Editing a nanobody against quercetin 2,3-dioxygenase

Target, quercetin 2,3-dioxygenase from Enterobacterales: MRLRAAQLVLSPDAREGSLKVFQDMTLSRWALKKDEQSVYPIQAERRVWIQVVHGNVSINGHKAGSSDAFAIWDETALSIHADEDSEILLFDLPPV

Starting nanobody, numbered sequentially: QVQLQESGGGLVQAGGSLRLSCAASGSTSSIFAMGWYRQAPGKQRELVAVIAGGLIIYADSVKGRFTISRDNAKNTVYLQMDSLRPEDTAVYYCNAKTSGRDMGQYWGQGTQVTVSS

Modelled complex:
């Protein structure tokens, strides 16, 4: 349930007030409160890169803290849980 | 592969300024984000700034003092560091994130910044 925690910031068509990029990607900025849970569906074999700006999160059971980043592929959804108040960047990237 | 080369580090007195540069070469068309991280002795590498498209994010500790910018034509990012403090002393690393088959991230060799009090 995406919701109030996430804001679309970059997109190929500048939708939802986001800035235009010239790549097939979106970037959303997520502000999560401690213990907040959210699900991000991944479309059509797309891949995701997560950058933790600050805080601590668990993504599909994998913990990540401030400044950590990791790539996600071969998933159809991300279950995102904030272990602390957290800010993350979620890059939605094209399939191979 | 992507290769990153940092430059511009050095010794500076507190309150001074430095400008770091990072040139990307190689297979640069898949880069979707670039940024700067730093690592002080005995500490974990921490995010300083990220630039992706028109988005720029700074760590709270550097906001208002550091400015990241990018020369799109040269695949080069810069970090202008003003009002430097001794706690900014660290090795600064350029980072690039790539999409596609070889999705991953790449790091430069690092450039030392030392801020004396």
């Amino acid at each position: 349930m995406r919701l109030r925690a996430a804001q679309l910031v970059l997109s190929p068509d500048a939708r939802e007030g986001s800035l235009k990029v010239f790549q097939d990607m979106t970037l959303s900025r997520w502000a999560l409160k401690k213990d907040e849970q959210s699900v991000y569906p991944i479309q059509a074999e797309r891949r995701v890169w997560i950058q933790v700006v600050h805080g601590n999160v668990s993504i599909n059971g994998h913990k990540a803290g401030s400044s950590d980043a990791f790539a996600i592929w071969d998933e159809t959804a991300l279950s995102i849980h904030a272990d602390e108040d957290s800010e993350i960047l979620l890059f939605d990237l094209p399939p191979v | 592969q992507v290769q990153l080369q940092e430059s511009g580090g050095g010794l500076v007195q507190a309150g001074g300024s430095l400008r770091l540069s990072c040139a990307a070469s190689g297979s640069t068309s898949s880069i979707f984000a670039m940024g700067w991280y730093r690592q002080a002795p005995g500490k974990q590498r921490e995010l300083v700034a990220v630039i992706a498209g028109g988005l720029i994010i700074y760590a709270d500790s550097v906001k208002g003092r550091f400015t990241i910018s990018r020369d799109n034509a040269k695949n080069t990012v810069y970090l202008q560091m003003d009002s430097l403090r001794p706690e900014d002393t660290a090795v600064y690393y350029c980072n690039a994130k790539t999409s596609g088959r070889d999705m991953g991230q790449y790091w430069g060799q690092g450039t030392q910044v030392t801020v004396s009090s």

All structures and binding effects were predicted by computation, and none was measured.

The first candidate, I31H, A52V, M103L and Q105V, was predicted to bind far more weakly than the start. In CDR3, M103 had rested against target R47, W49, A71 and L93, and Q105 against W49. Binder A52 had met target F91, and I31 had made a backbone hydrogen bond to target Q23. The candidate could not be placed reliably, so its contacts were unknown.

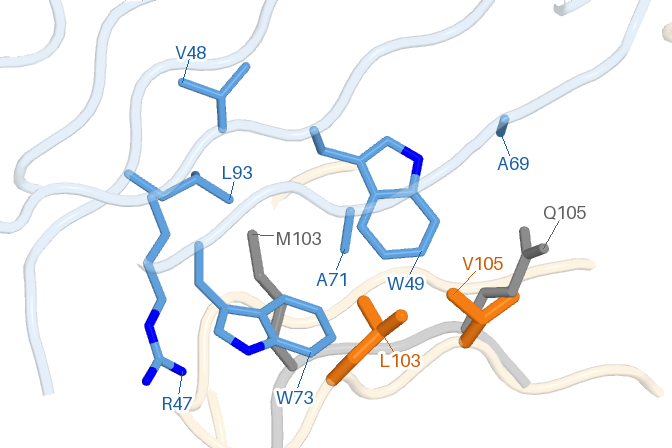
M103L and Q105V overlaid on the earlier pose near target R47 and W49, with old side chains gray, new ones orange and target residues blue. In every panel, a dashed line is a polar contact in that particular model; only those that persist from model to model count as bonds in the text.

I57V, K97L, D102S and Q105S together made predicted binding much weaker, with no dependable pose. I57 in CDR2 had touched target R29, V53 and L89, whereas binder D102 had no stable partner. Binder K97 and Q105 had both leaned on target W49, so replacing them may have uncovered that ring.

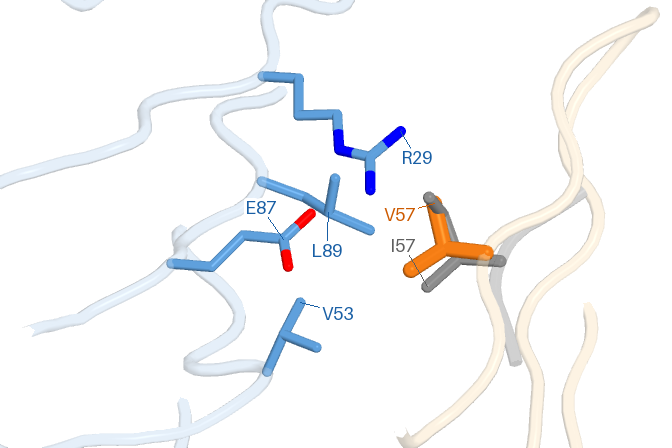
I57V beside target R29, V53 and L89.

With F32Y, L55K, I57L and G104S, the nanobody was predicted to bind far more weakly, and its placement was uncertain. F32 in CDR1 had sat among target W49, F91 and L93, and L55 in CDR2 against target V9, L10 and L27. An added hydroxyl or positive charge may have suited these nonpolar patches poorly.

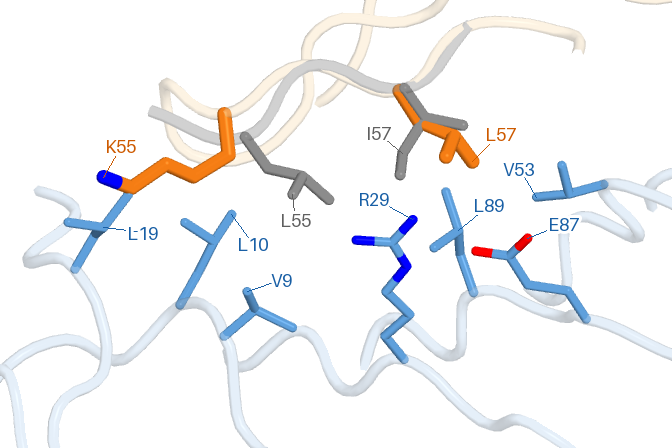
L55K and I57L overlaid on the earlier pose near target V9, L10, R29 and V53.

A52G, K97V, R101K and Q105L gave a large drop in predicted binding. Each shortened a contacting side chain: A52 had met target F91, K97 and Q105 target W49, and R101 target V96. Lost reach was plausible, but no reliable pose confirmed it.

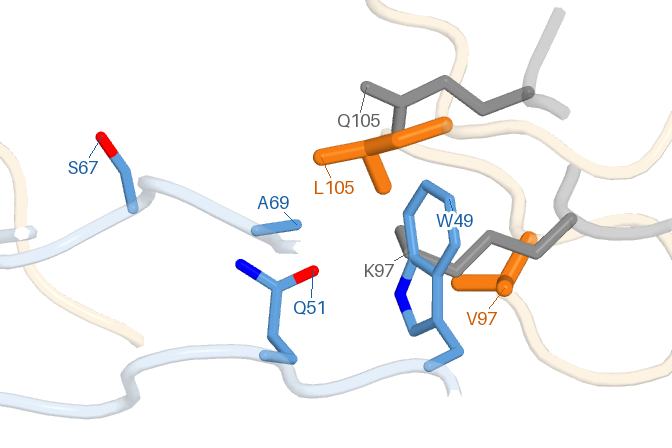
Q105L and K97V near target W49 and Q51.

The CDR3 pair K97G and G104F was also predicted to bind far more weakly, without a settled pose. Glycine removed the side chain lying on target W49, while phenylalanine added bulk where G104 had only grazed that ring. Either could have been responsible.

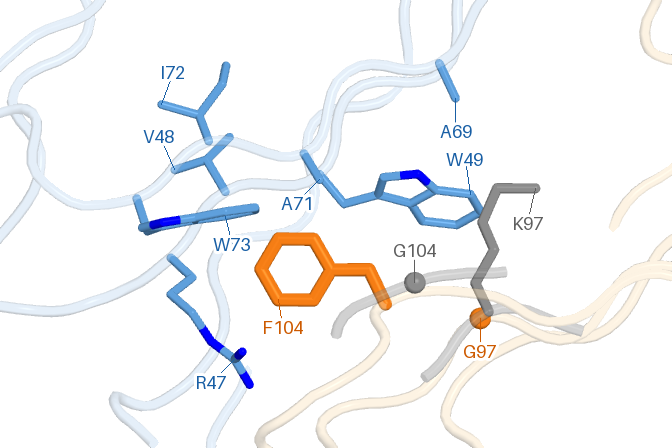
G104F and K97G near target R47, W49 and W73.

Combining A33S, I57V, S99G and Q105S weakened predicted binding sharply. A33 in CDR1 had touched target F91, and S99 in CDR3 target L93. The new contacts could not be established, but one more polar and three shorter side chains may have eroded the packing.

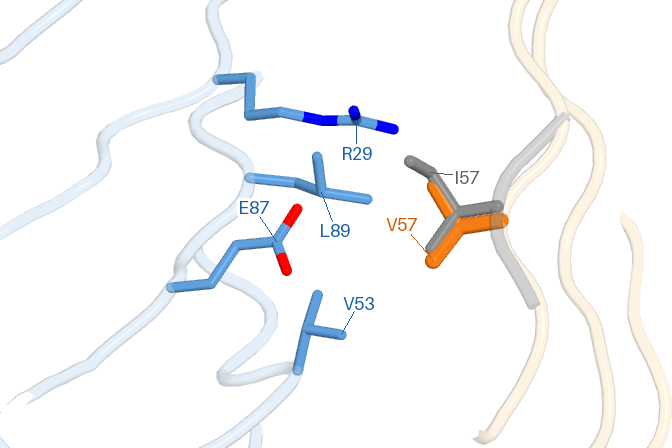
I57V with target R29, V53, E87 and L89.

For G53E with K97F, the prediction was much weaker binding and no clear pose. G53 in CDR2 had brushed target L10 and V21, nonpolar neighbors with little to offer a carboxylate. Phenylalanine can stack on tryptophan, but nothing here suggested that it improved on lysine beside target W49.

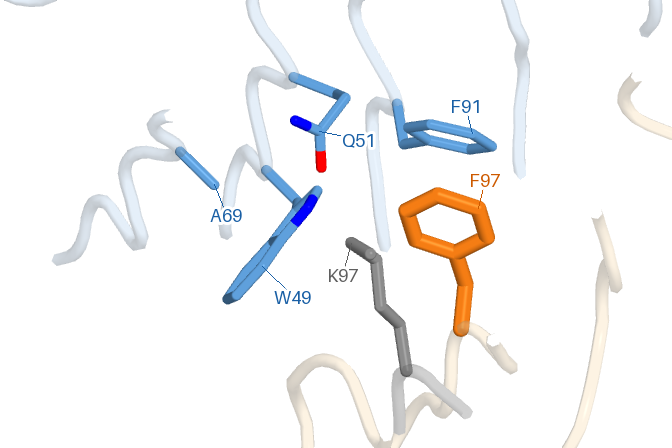
K97F near target W49, Q51 and F91.

A candidate rewriting CDR2 with A52S, G53S, G54L and L55S was predicted to bind far more weakly. The glycines had skimmed target L10, L19 and V21, between the firmer contacts of binder A52 and L55. Glycine permits turns that other residues resist, so the loop may have changed shape, though the complex was too uncertain to tell.

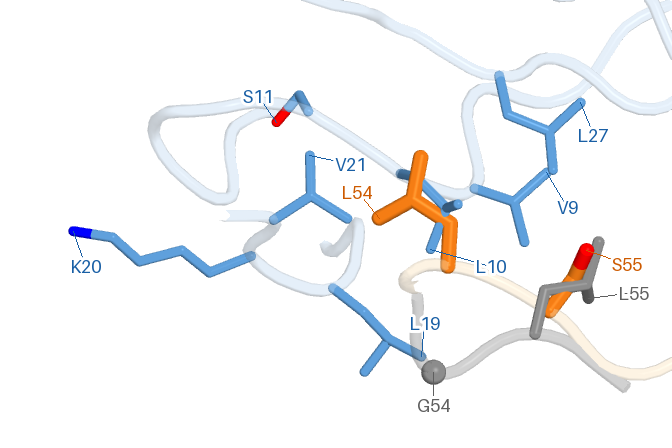
L55S and G54L overlaid on the earlier pose near target V9, L10, L19 and L27.

Predicted binding fell steeply with I31K, L55V, K97L and R101Y. These edits spanned all three loops, at residues that had contacted target Q23, the patch around L10, W49 and V96, respectively. Without a trustworthy pose the cause stayed unresolved, and the start remained the best design so far.

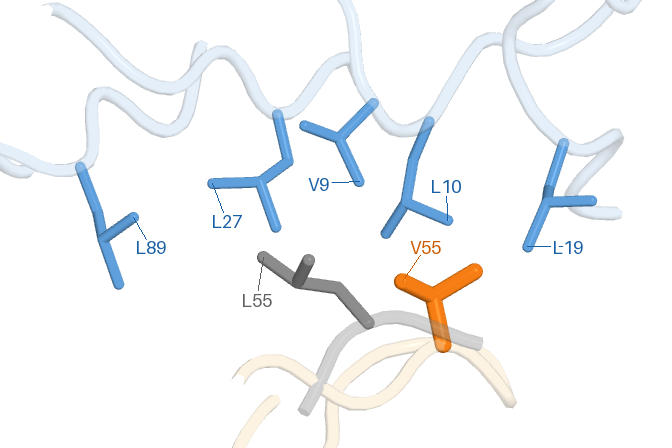
L55V beside target V9, L10 and L27.

The candidate with I57T and S99T was predicted to bind more tightly than the start. The smaller, polar T57 kept target V53 but gave up packing with R29 and L89. Binder T99 only grazed target L93 and P94, where serine had rested on L93. These lighter contacts did not explain the gain. Both edits were carried forward.

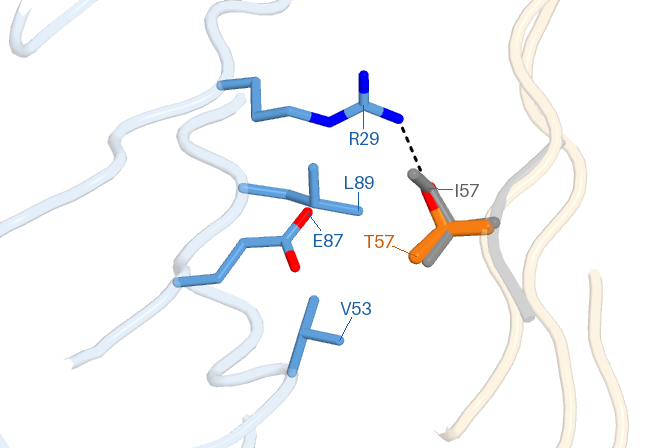
I57T beside target R29, V53 and L89.

Adding S30N and K97A gave much weaker predicted binding than the best design so far. Position 30 in CDR1 lost a faint contact with target Q23, while A97 still touched target W49. Since S30 had been marginal, the likelier cause was that a methyl group covered the tryptophan less well than lysine's long chain.

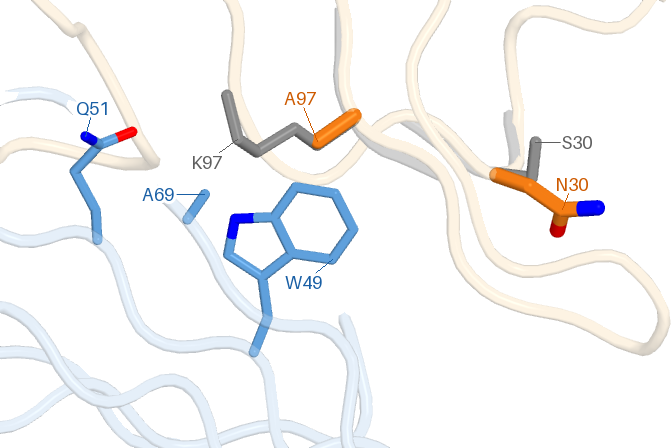
K97A and S30N, shown with target W49, Q51 and A69.

L55F with G104E tightened predicted binding. F55 met the same target residues as the leucine it replaced, V9, L10, L27 and L89, perhaps filling that patch more fully. E104, like glycine, only brushed target W49. Elsewhere, binder T99 and G100 gained backbone hydrogen bonds to target R47, and binder V50 reached target L89, while T57 lost target V53. Neither edit could be credited alone, and both were kept.

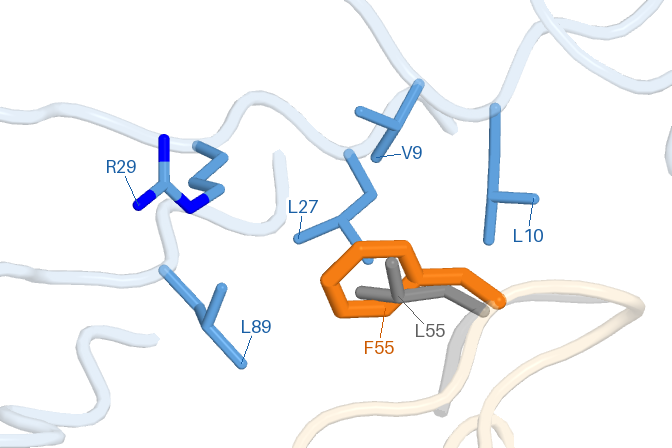
L55F among target V9, L10, L27 and L89.

A33V, K97L, D102M and M103Q produced a candidate predicted to bind far more weakly than the best design so far, with no reliable placement. M103 had spanned target R47, W49, A71, W73 and L93, a largely nonpolar surface that may have suited glutamine poorly. Crowding target F91 with valine or losing binder K97 could also have mattered.

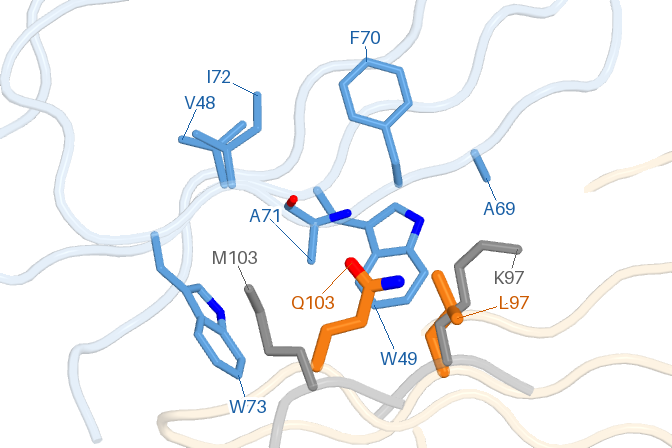
M103Q and K97L overlaid on the earlier pose near target W49, A71 and W73.

With F32I, F55D, I56A and Y58L, the nanobody was predicted to bind more tightly. I32 retained target W49, F91 and L93 and added M25. D55 stayed against target V9, L10 and L27 and formed a salt bridge with R29, suggesting that this patch accepted a charge when it had a partner. Binder A56 grazed target R29, and position 58 lost its faint contact with target V53.

Binder T57 also gained a hydrogen bond to target R29 and regained V53, and binder K97 gained one to target Q51. The backbone bonds from I31 to target Q23 and from T99 to target R47 disappeared, as did the contact of V50 with target L89. All four edits were carried forward, their separate effects unknown.

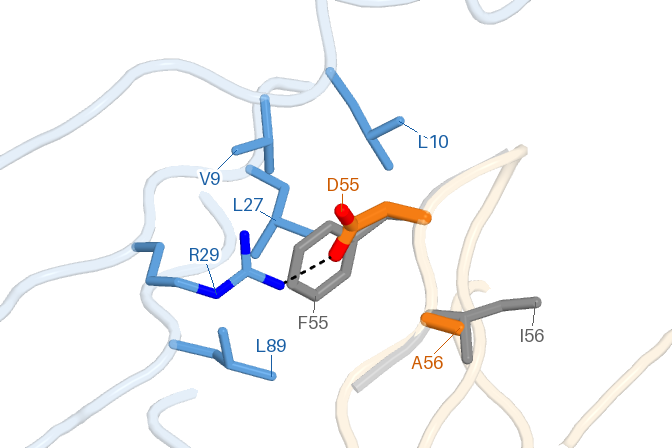
F55D and I56A near target V9, L10, L27 and R29.

Much weaker binding was predicted for G100S with M103W. S100 kept the backbone bond to target R47, and W103 kept methionine's target partners, R47, V48, W49, A71 and L93. However, binder I32 lost target W49, and D55 lost target L10 and L27. The added bulk may have shifted the nanobody, at a cost that new contacts from V50 to target L89 and D60 to target H54 did not repay.

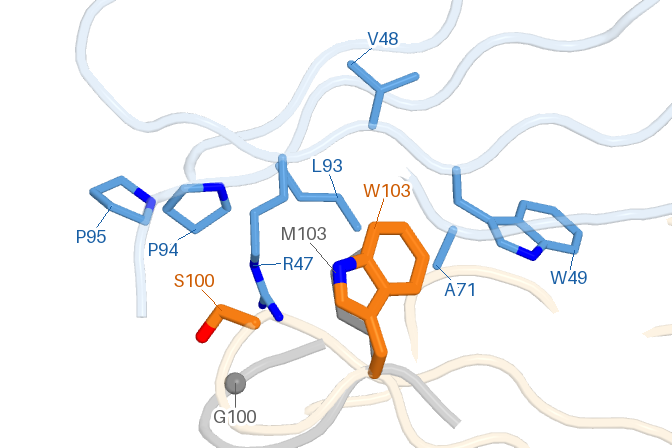
M103W and G100S near target R47, W49 and L93.

The candidate with I32N and A52G was predicted to bind far more weakly and could not be placed with confidence. I32 had nestled among target M25, W49, F91 and L93, with binder A52 also on F91. A polar amide and a missing methyl group probably left that hydrophobic surface poorly covered.

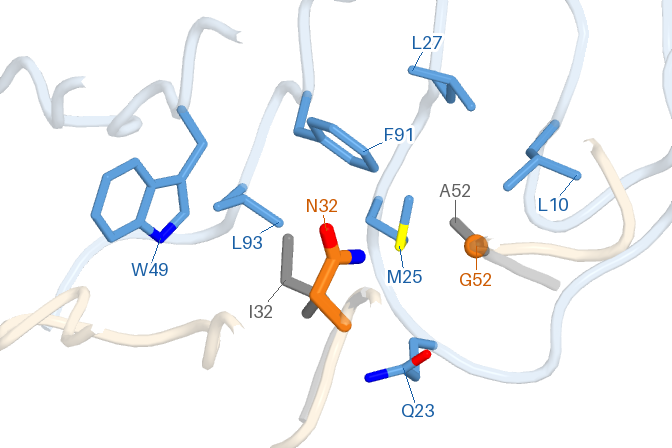
I32N and A52G overlaid on the earlier pose near target M25, W49, F91 and L93.

The overall best design carried F32I, L55D, I56A, I57T, Y58L, S99T and G104E, and was predicted to bind far more tightly than the start, with a confidently modelled interface.

Final sequence: QVQLQESGGGLVQAGGSLRLSCAASGSTSSIIAMGWYRQAPGKQRELVAVIAGGDATLADSVKGRFTISRDNAKNTVYLQMDSLRPEDTAVYYCNAKTTGRDMEQYWGQGTQVTVSS

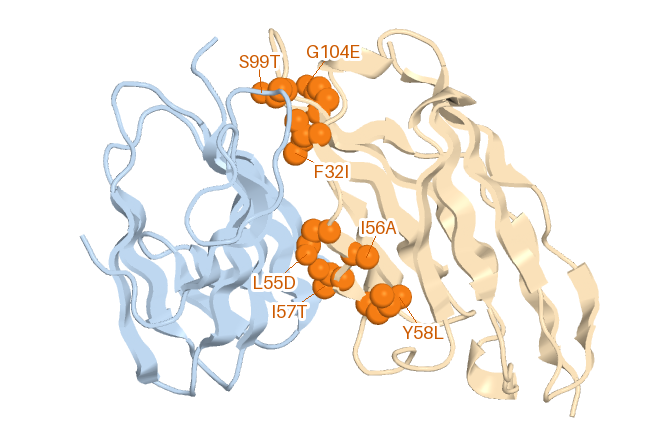
The final complex, with the target pale blue, the binder pale orange and side chains that differ from the start as orange spheres.

The predictions favored nonpolar cover for target W49, F91 and L93: isoleucine at binder position 32, small alanines at 33 and 52, flexible methionine at 103, and the long chains of K97 and Q105. Around this core they favored matched polar groups, with binder D55 and T57 facing target R29, and binder T99 and the G100 backbone bonding to target R47. Binder K97 and framework Y37 bonded to target Q51, while binder T98 and framework L47 made backbone bonds with target W49 and S67, respectively.

The predictions disfavored every candidate that replaced binder A33, A52, K97, M103 or Q105, put tyrosine or asparagine at 32, or put lysine, serine or valine at 55. Those edits always came with others, so the warnings applied most firmly to the combinations tried.